User: The target is the bacterial pyrroloquinoline quinone biosynthesis protein PqqD: MEPTDLKDLTFSKKEDFVTREIAGETIIVPIRKQAGDLESIYTLNELGTTIWGMIDGKTKVSKIIEAIHENYNTSRENAARDVVEFLQSLEEARLIQSSK

The starting antibody Fv is: VH: EVQLVESGGGLVQPGGSLRLSCAASGFKFLLYSMNWVRQAPGKGLEWVGEITPSVFDYTTHYAESVKGRFTISRDDSKNSLYLQMNSLKTEDTAVYYCARFVDNSNKFVDLPGIRDPWGQGTTVTVSS VL: DIVMTQTPLSLSVTPGQPASISCKSSQSLVDSDGNTKLNWVLQKPGQSPQRLIYEASNRDSGVPDRFSGSGSGTDFTLKISRVEAEDVGVYYCMQLYGNVTFGQGTKLEIK

Computed backbone of the complex, before any changes:
Amino acid sequence: MEPTDLKDLTFSKKEDFVTREIAGETIIVPIRKQAGDLESIYTLNELGTTIWGMIDGKTKVSKIIEAIHENYNTSRENAARDVVEFLQSLEEARLIQSSK
Amino acid sequence: EVQLVESGGGLVQPGGSLRLSCAASGFKFLLYSMNWVRQAPGKGLEWVGEITPSVFDYTTHYAESVKGRFTISRDDSKNSLYLQMNSLKTEDTAVYYCARFVDNSNKFVDLPGIRDPWGQGTTVTVSS
Amino acid sequence: DIVMTQTPLSLSVTPGQPASISCKSSQSLVDSDGNTKLNWVLQKPGQSPQRLIYEASNRDSGVPDRFSGSGSGTDFTLKISRVEAEDVGVYYCMQLYGNVTFGQGTKLEIK
């Protein structure tokens, strides 16, 4: 694998919000007040909550994709697309960052 | 803040070659498909092509008008997108933009839309 | 490639009056998840393009609520309820269902 391959990257949650899990879903409430920062309450469904729990600074993207592929009866290609799109949404909302 | 900065434009003769660069900052470049779009003087927008992230094997797609002549590549370690243009024609004269096209379709999270950045563009003139 | 057809190609509007731009695709833009892969983009004079509407009807952050998009399948409309001087420019519909293609553009001018 190339050293800059997304599959080998890990992500962690940023610290500028609080979360609460309700009935397998997650509510994310921002704390920060900078311009361009989060101004909305975000909700994750059960599948999003599962992936969110794997964003722990230690789990590679390839392992997240494999977990979705194995647990949700979907092709590896579809799991990869779904996971990458989810990570894009979280990064765009500034909820996650890459880890070393 | 998200920034895309194109460079490498210039004057070139028909049949010549030119390589454009796009420097990305303010986002995790390696997560996103990246695109080139061009605009001939006084004309509309024309998509040139895309390159996918490494997780999708850097697959490329091209507009028919440039297929076989242009090659898109990326270097994720440098947050950079490239367009190699060969066998240039006068109809390739345009301002070239790089862009990411975020797909807001997401079945996991309810997020508001955020405007996708485009670069400022770099001008390519193909003239004898 | 999916052909995107815009009408009108040019529009001259008195300030404060409504404007409507139509876009038709050569095939449905609804994907297997039910999402409509159509965006509206504005290029103001001398500027780079910027997105206004995604998924046919959702405004991007910071876009005034006088802009609204509607439609599904193959027929789409962008409406501006009260045109302002800052709205001048060229409006493009853009599909992301397949290889990206744009409509021809609609130039909006103030009368």

Where do they meet?

Advisor: The contacts come from VH. CDR-H1 and CDR-H2 lie against the target's N-terminal region around L6 and its A80–A93 helix, while CDR-H3 spans that helix and the Y42–L44 strand. Numbering is sequential along each chain. All structures and binding effects here are computed, with nothing measured in a laboratory.

User: What does VH L31→F do in CDR-H1?

Advisor: It is predicted to diminish binding. Leucine nestles among target L6, F11, L87, Q88 and E91. A rigid ring may fit poorly there, though the variant's pose is uncertain. The start remains the incumbent, the best design so far.

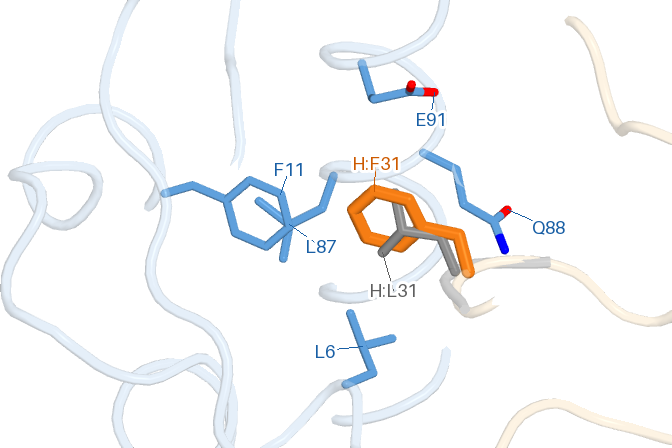
VH L31→F near target L6, F11 and L87, with the old side chain gray, the new orange and target residues blue. Each close-up shows one of several predicted models, with close polar atoms joined by dashes; the text follows the consensus of the predictions, so the two can differ.

User: And VH G26→S with V109→G?

Advisor: The pair is predicted to boost binding greatly and becomes the incumbent. VH position 26 makes no lasting target contact either way. In CDR-H3, valine rests against target L44 and F86, whereas glycine only grazes T43–N45. VH K28 and K107 gain salt bridges to target E2 and E85, respectively, while contacts with target G48 and S89 drop away. Glycine may let the loop settle differently, but this variant cannot separate the mutations.

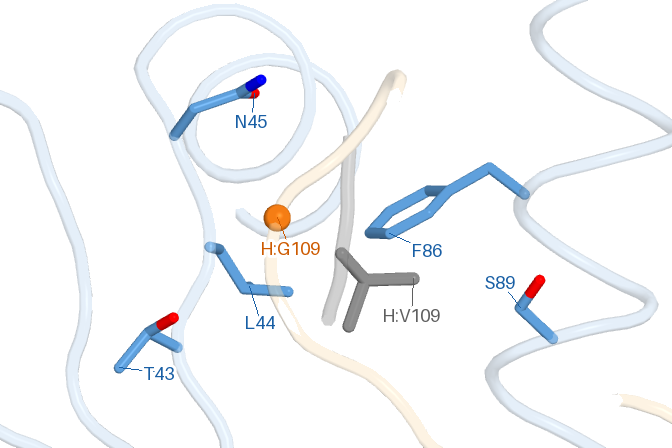
VH V109→G beside target T43, L44, N45 and F86.

User: What about VH Y32→D?

Advisor: That is a far poorer predicted binder. The CDR-H1 tyrosine lies against target Q88 and hydrogen-bonds to E91. The variant cannot be placed reliably, but aspartate plausibly sacrifices the ring's contact and repels that glutamate.

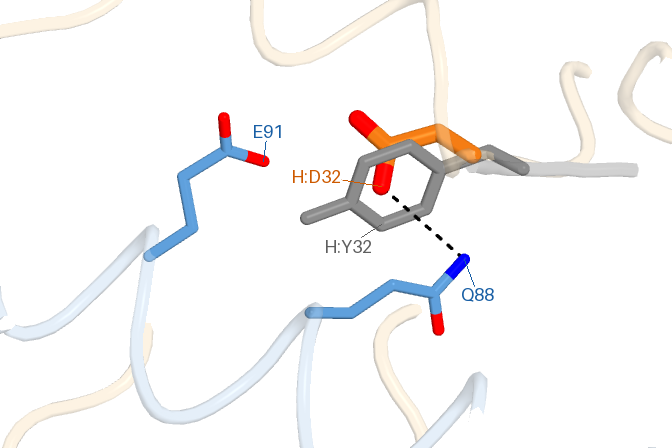
VH Y32→D with target Q88 and E91.

User: How does VH P112→S fare?

Advisor: It is computed to be highly unfavorable. This CDR-H3 proline meets target Y42 and A93; serine merely brushes Y42, and VH K107 loses its salt bridge to target E85. Both nonpolar contact and loop rigidity may suffer.

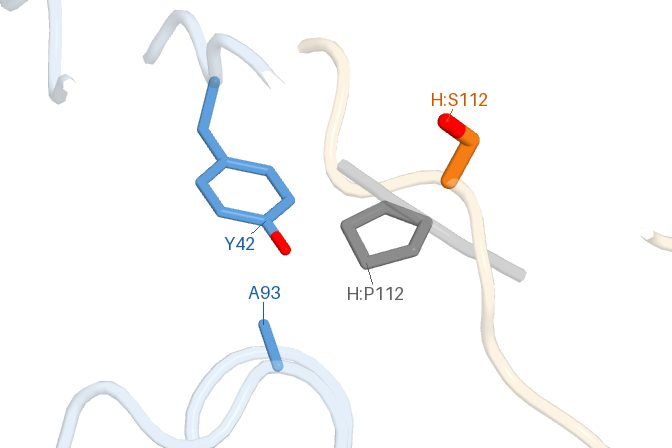
VH P112→S with target Y42 and A93.

User: And VH F56→A together with F108→R?

Advisor: The variant is predicted to bind much more weakly. VH F56 covers target A80, R81 and V84, while VH F108 sits among target L47, D82, E85 and F86. Removing both rings probably strips away substantial packing, but no dependable pose emerges, and neither mutation can be blamed alone.

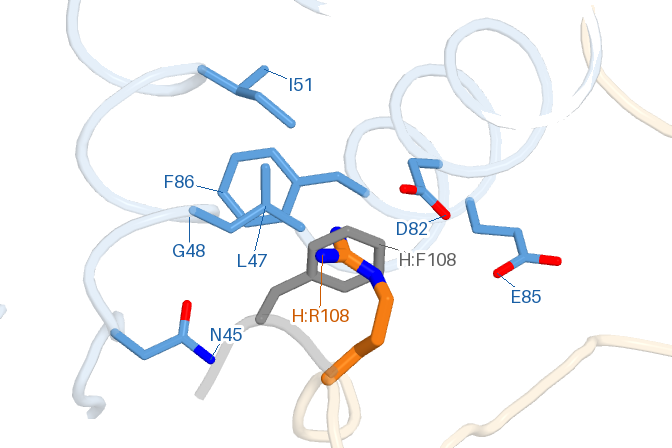
VH F108→R, overlaid on the earlier design's pose, near target N45, L47, D82 and F86.

User: What does VH P112→V do?

Advisor: It is predicted to diminish binding, though less than serine does. Valine keeps contact with target Y42 but not A93, suggesting that a nonpolar side chain replaces only part of what proline supplies.

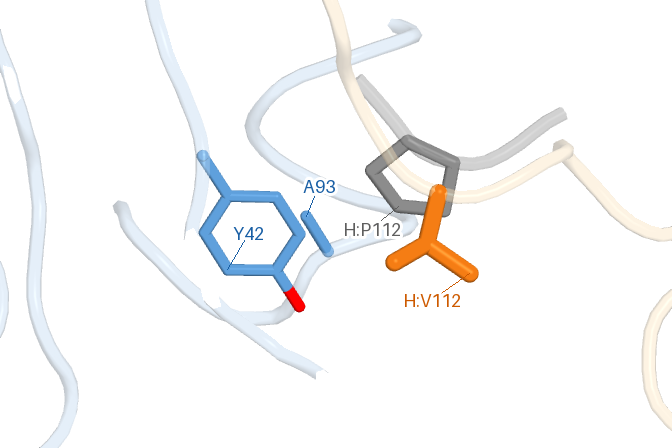
VH P112→V with target Y42 and A93.

User: And VH R100→F, at the base of CDR-H3?

Advisor: This is a much poorer predicted binder. Arginine forms a salt bridge with target E92, which phenylalanine cannot do. That is a likely cost, although the new arrangement is unresolved.

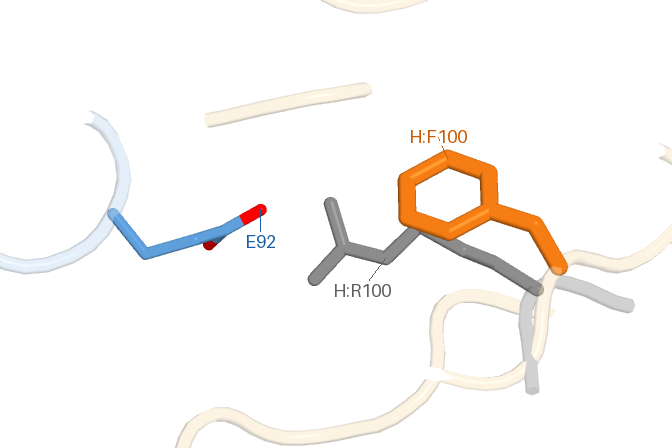
VH R100→F with target E92.

User: What about VH D110→T?

Advisor: Predicted binding is about the same, so the incumbent stays. Both residues hydrogen-bond to target T43 through the CDR-H3 backbone. Threonine adds a side-chain hydrogen bond there, without evident benefit.

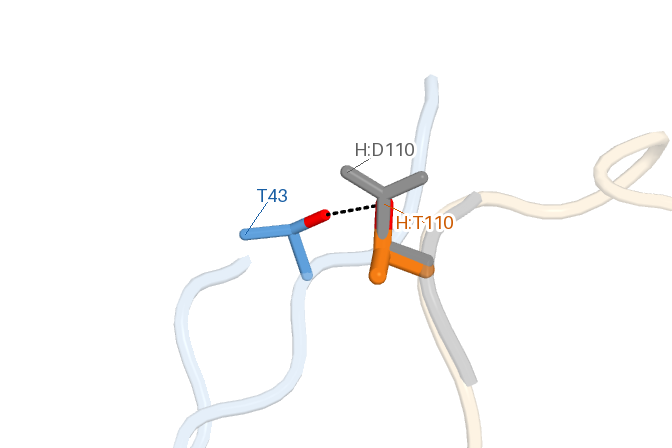
VH D110→T with target T43.

User: And VH L30→I plus L31→T?

Advisor: Together they are computed to be strongly unfavorable. VH L30 touches target L6 and L9, next to the hydrophobic patch holding VH L31. Both replacements branch near the backbone, and threonine is smaller and more polar, so the fit may deteriorate. The pose is doubtful and each mutation's share unknown.

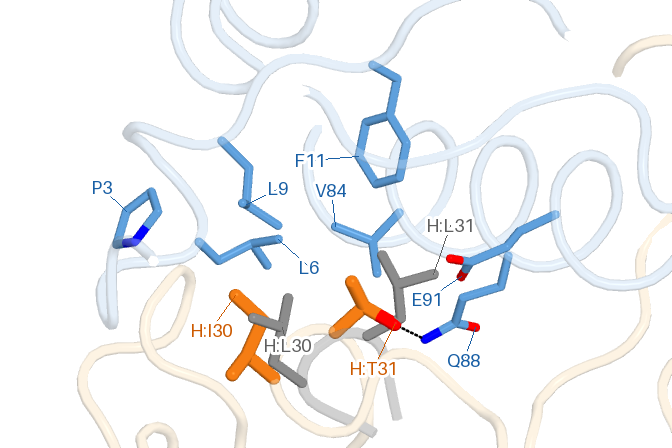
VH L30→I and L31→T near target L6, L9, F11 and Q88.

User: How about VH D57→S in CDR-H2?

Advisor: It leaves predicted binding essentially unchanged and is not kept. A salt bridge to target K7 disappears, so that pairing seems to contribute little.

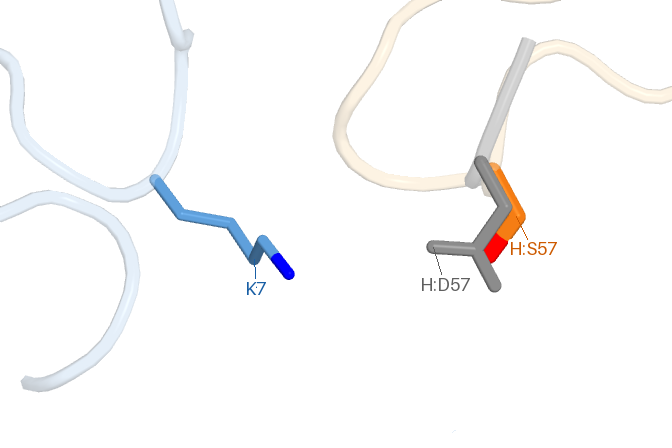
VH D57→S with target K7.

User: And VH F108→I?

Advisor: The variant is predicted to bind more weakly. Isoleucine retains the backbone hydrogen bond with target N45 and contact with F86, but loses L47, D82 and E85. The broad aromatic ring apparently fills this site better.

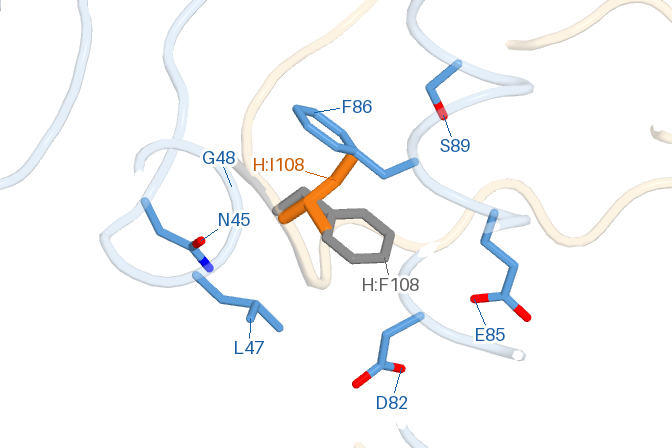
VH F108→I among target N45, L47, D82, E85 and F86.

User: What happens with VH G113→P?

Advisor: It is predicted to bind far more tightly, making it the incumbent. Either residue only skims target E92, and VH K28 and L31 lose some packing, so contacts do not explain the gain. Proline may stiffen CDR-H3 in a suitable shape.

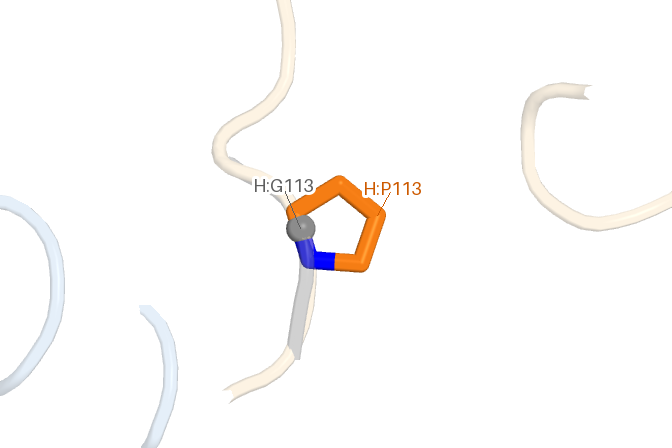
VH G113→P, with no target residue near enough to draw.

User: And VH D110→K?

Advisor: The mutation is computed to be roughly neutral and is not carried forward. Backbone pairing with target T43 survives the charge reversal, suggesting that the side chain matters little.

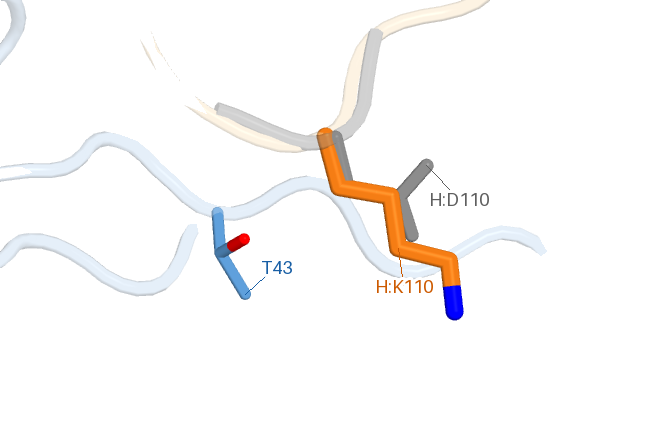
VH D110→K with target T43.

User: What about VH L31→D?

Advisor: It is predicted to diminish binding sharply. The backbone hydrogen bond to target Q88 persists, but leucine's packing is gone and a negative charge sits near target E91. VH K28 and Y32 also lose their hydrogen bonds to that glutamate. Repulsion and lost hydrophobic contact probably both contribute.

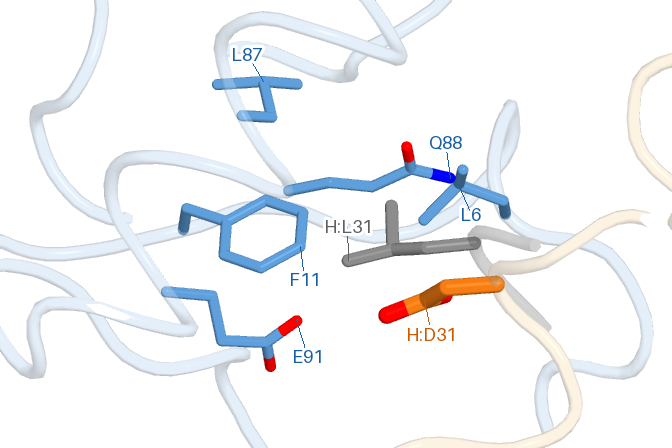
VH L31→D among target L6, L87, Q88 and E91.

User: And VH G109→V, restoring the starting residue?

Advisor: That gives a far poorer predicted binder. Valine regains contact with target L44 and F86, while VH F108 loses contact with target E85. With VH S26 still present, this isolates glycine's value in the incumbent. Backbone freedom or a closer approach to the strand may outweigh valine's packing.

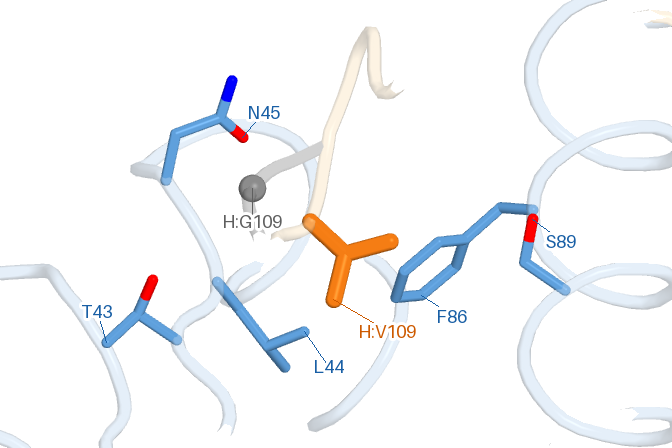
VH G109→V beside target T43, L44, N45 and F86.

User: How does VH P53→V fare?

Advisor: It is computed to be favorable and becomes the incumbent. This CDR-H2 proline has no persistent target contact, whereas valine reaches target L6. VH V55 gains target I65 and VH L31 regains target F11, although VH F56 loses target V84. Broader hydrophobic coverage is a plausible reason.

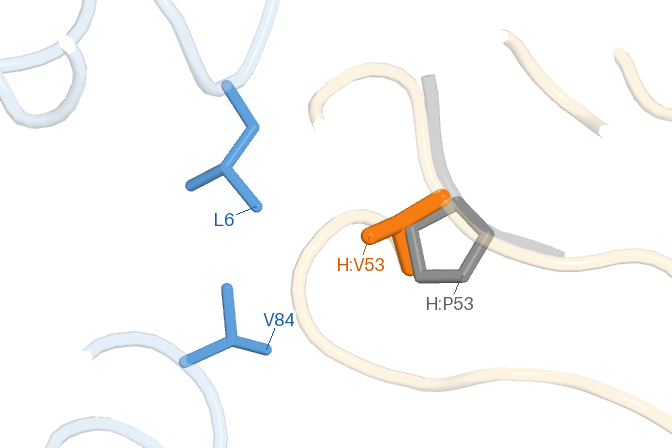
VH P53→V with target L6 and V84.

User: And VH D110→H with R115→H?

Advisor: Predicted binding hardly moves, and the incumbent stands. VH H110 keeps the backbone bonds to target T43 without the side-chain bond. VH H115 gives up arginine's salt bridge and close contact with target E92, which seem dispensable in this combination.

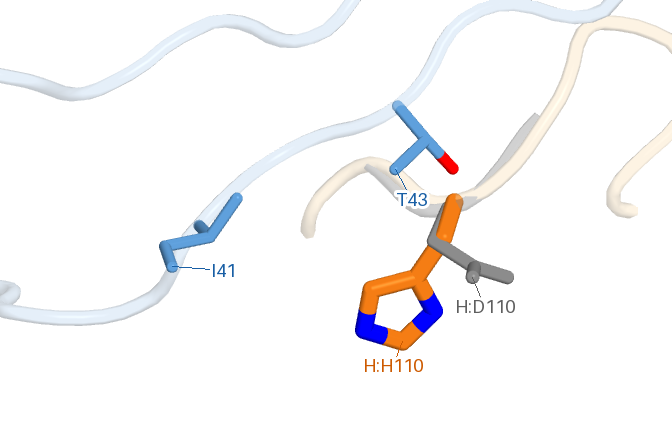
VH D110→H with target I41 and T43.

User: What about VL N99→R?

Advisor: It makes no appreciable difference to predicted binding and is not kept. Neither residue at this CDR-L3 position engages the target consistently.

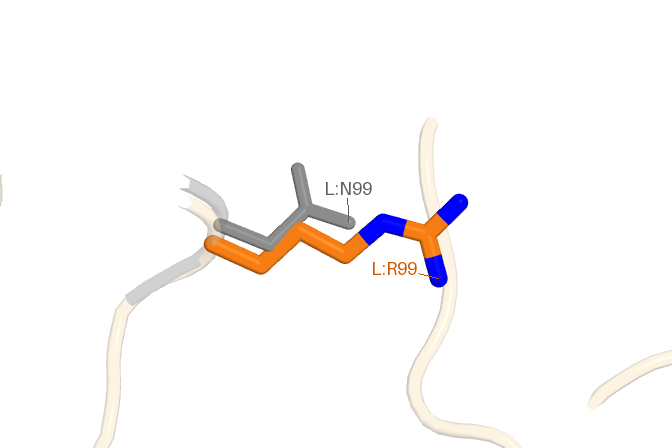
VL N99→R, with no target residue near enough to draw.

User: Which design is best overall?

Advisor: The incumbent carrying VH G26→S, P53→V, V109→G and G113→P is a far better predicted binder than the start, with a confidently modelled interface. Its sequence is: VH: EVQLVESGGGLVQPGGSLRLSCAASSFKFLLYSMNWVRQAPGKGLEWVGEITVSVFDYTTHYAESVKGRFTISRDDSKNSLYLQMNSLKTEDTAVYYCARFVDNSNKFGDLPPIRDPWGQGTTVTVSS VL: DIVMTQTPLSLSVTPGQPASISCKSSQSLVDSDGNTKLNWVLQKPGQSPQRLIYEASNRDSGVPDRFSGSGSGTDFTLKISRVEAEDVGVYYCMQLYGNVTFGQGTKLEIK

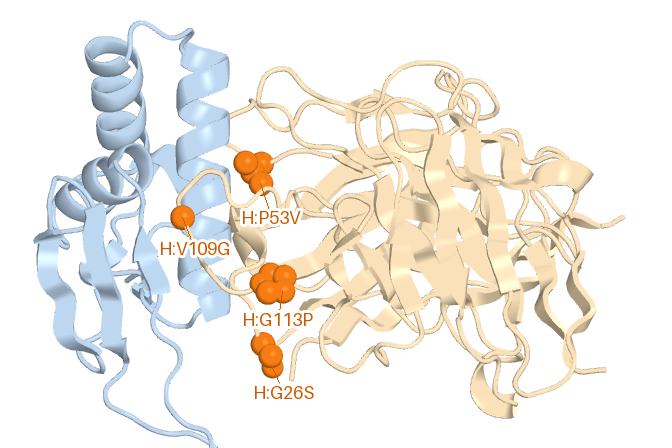
The final complex, with the target pale blue, the binder pale orange and side chains differing from the start as orange spheres.

User: What does this target want from a binder?

Advisor: The predictions favor nonpolar coverage of the patch around target L6, with leucine at VH 31 and valine at VH 53. VH L30 and F56 extend the contact surface, though neither is varied alone. They also favor VH Y32 against target Q88 and E91, and VH R100 opposite target E92.

Along CDR-H3, they favor backbone pairing with target T43 and N45, aromatic VH F108 beside target L47 and F86, and VH P112 against target Y42 and A93. VH G109 and P113 are preferred too, probably for loop shape. VH 57, 110 and 115 and VL 99 tolerate the replacements tried.

The predictions argue against aspartate at VH 31 or 32 near target E91, phenylalanine at VH 31 or 100, valine at VH 109, and trading away the rings of VH F108 or P112.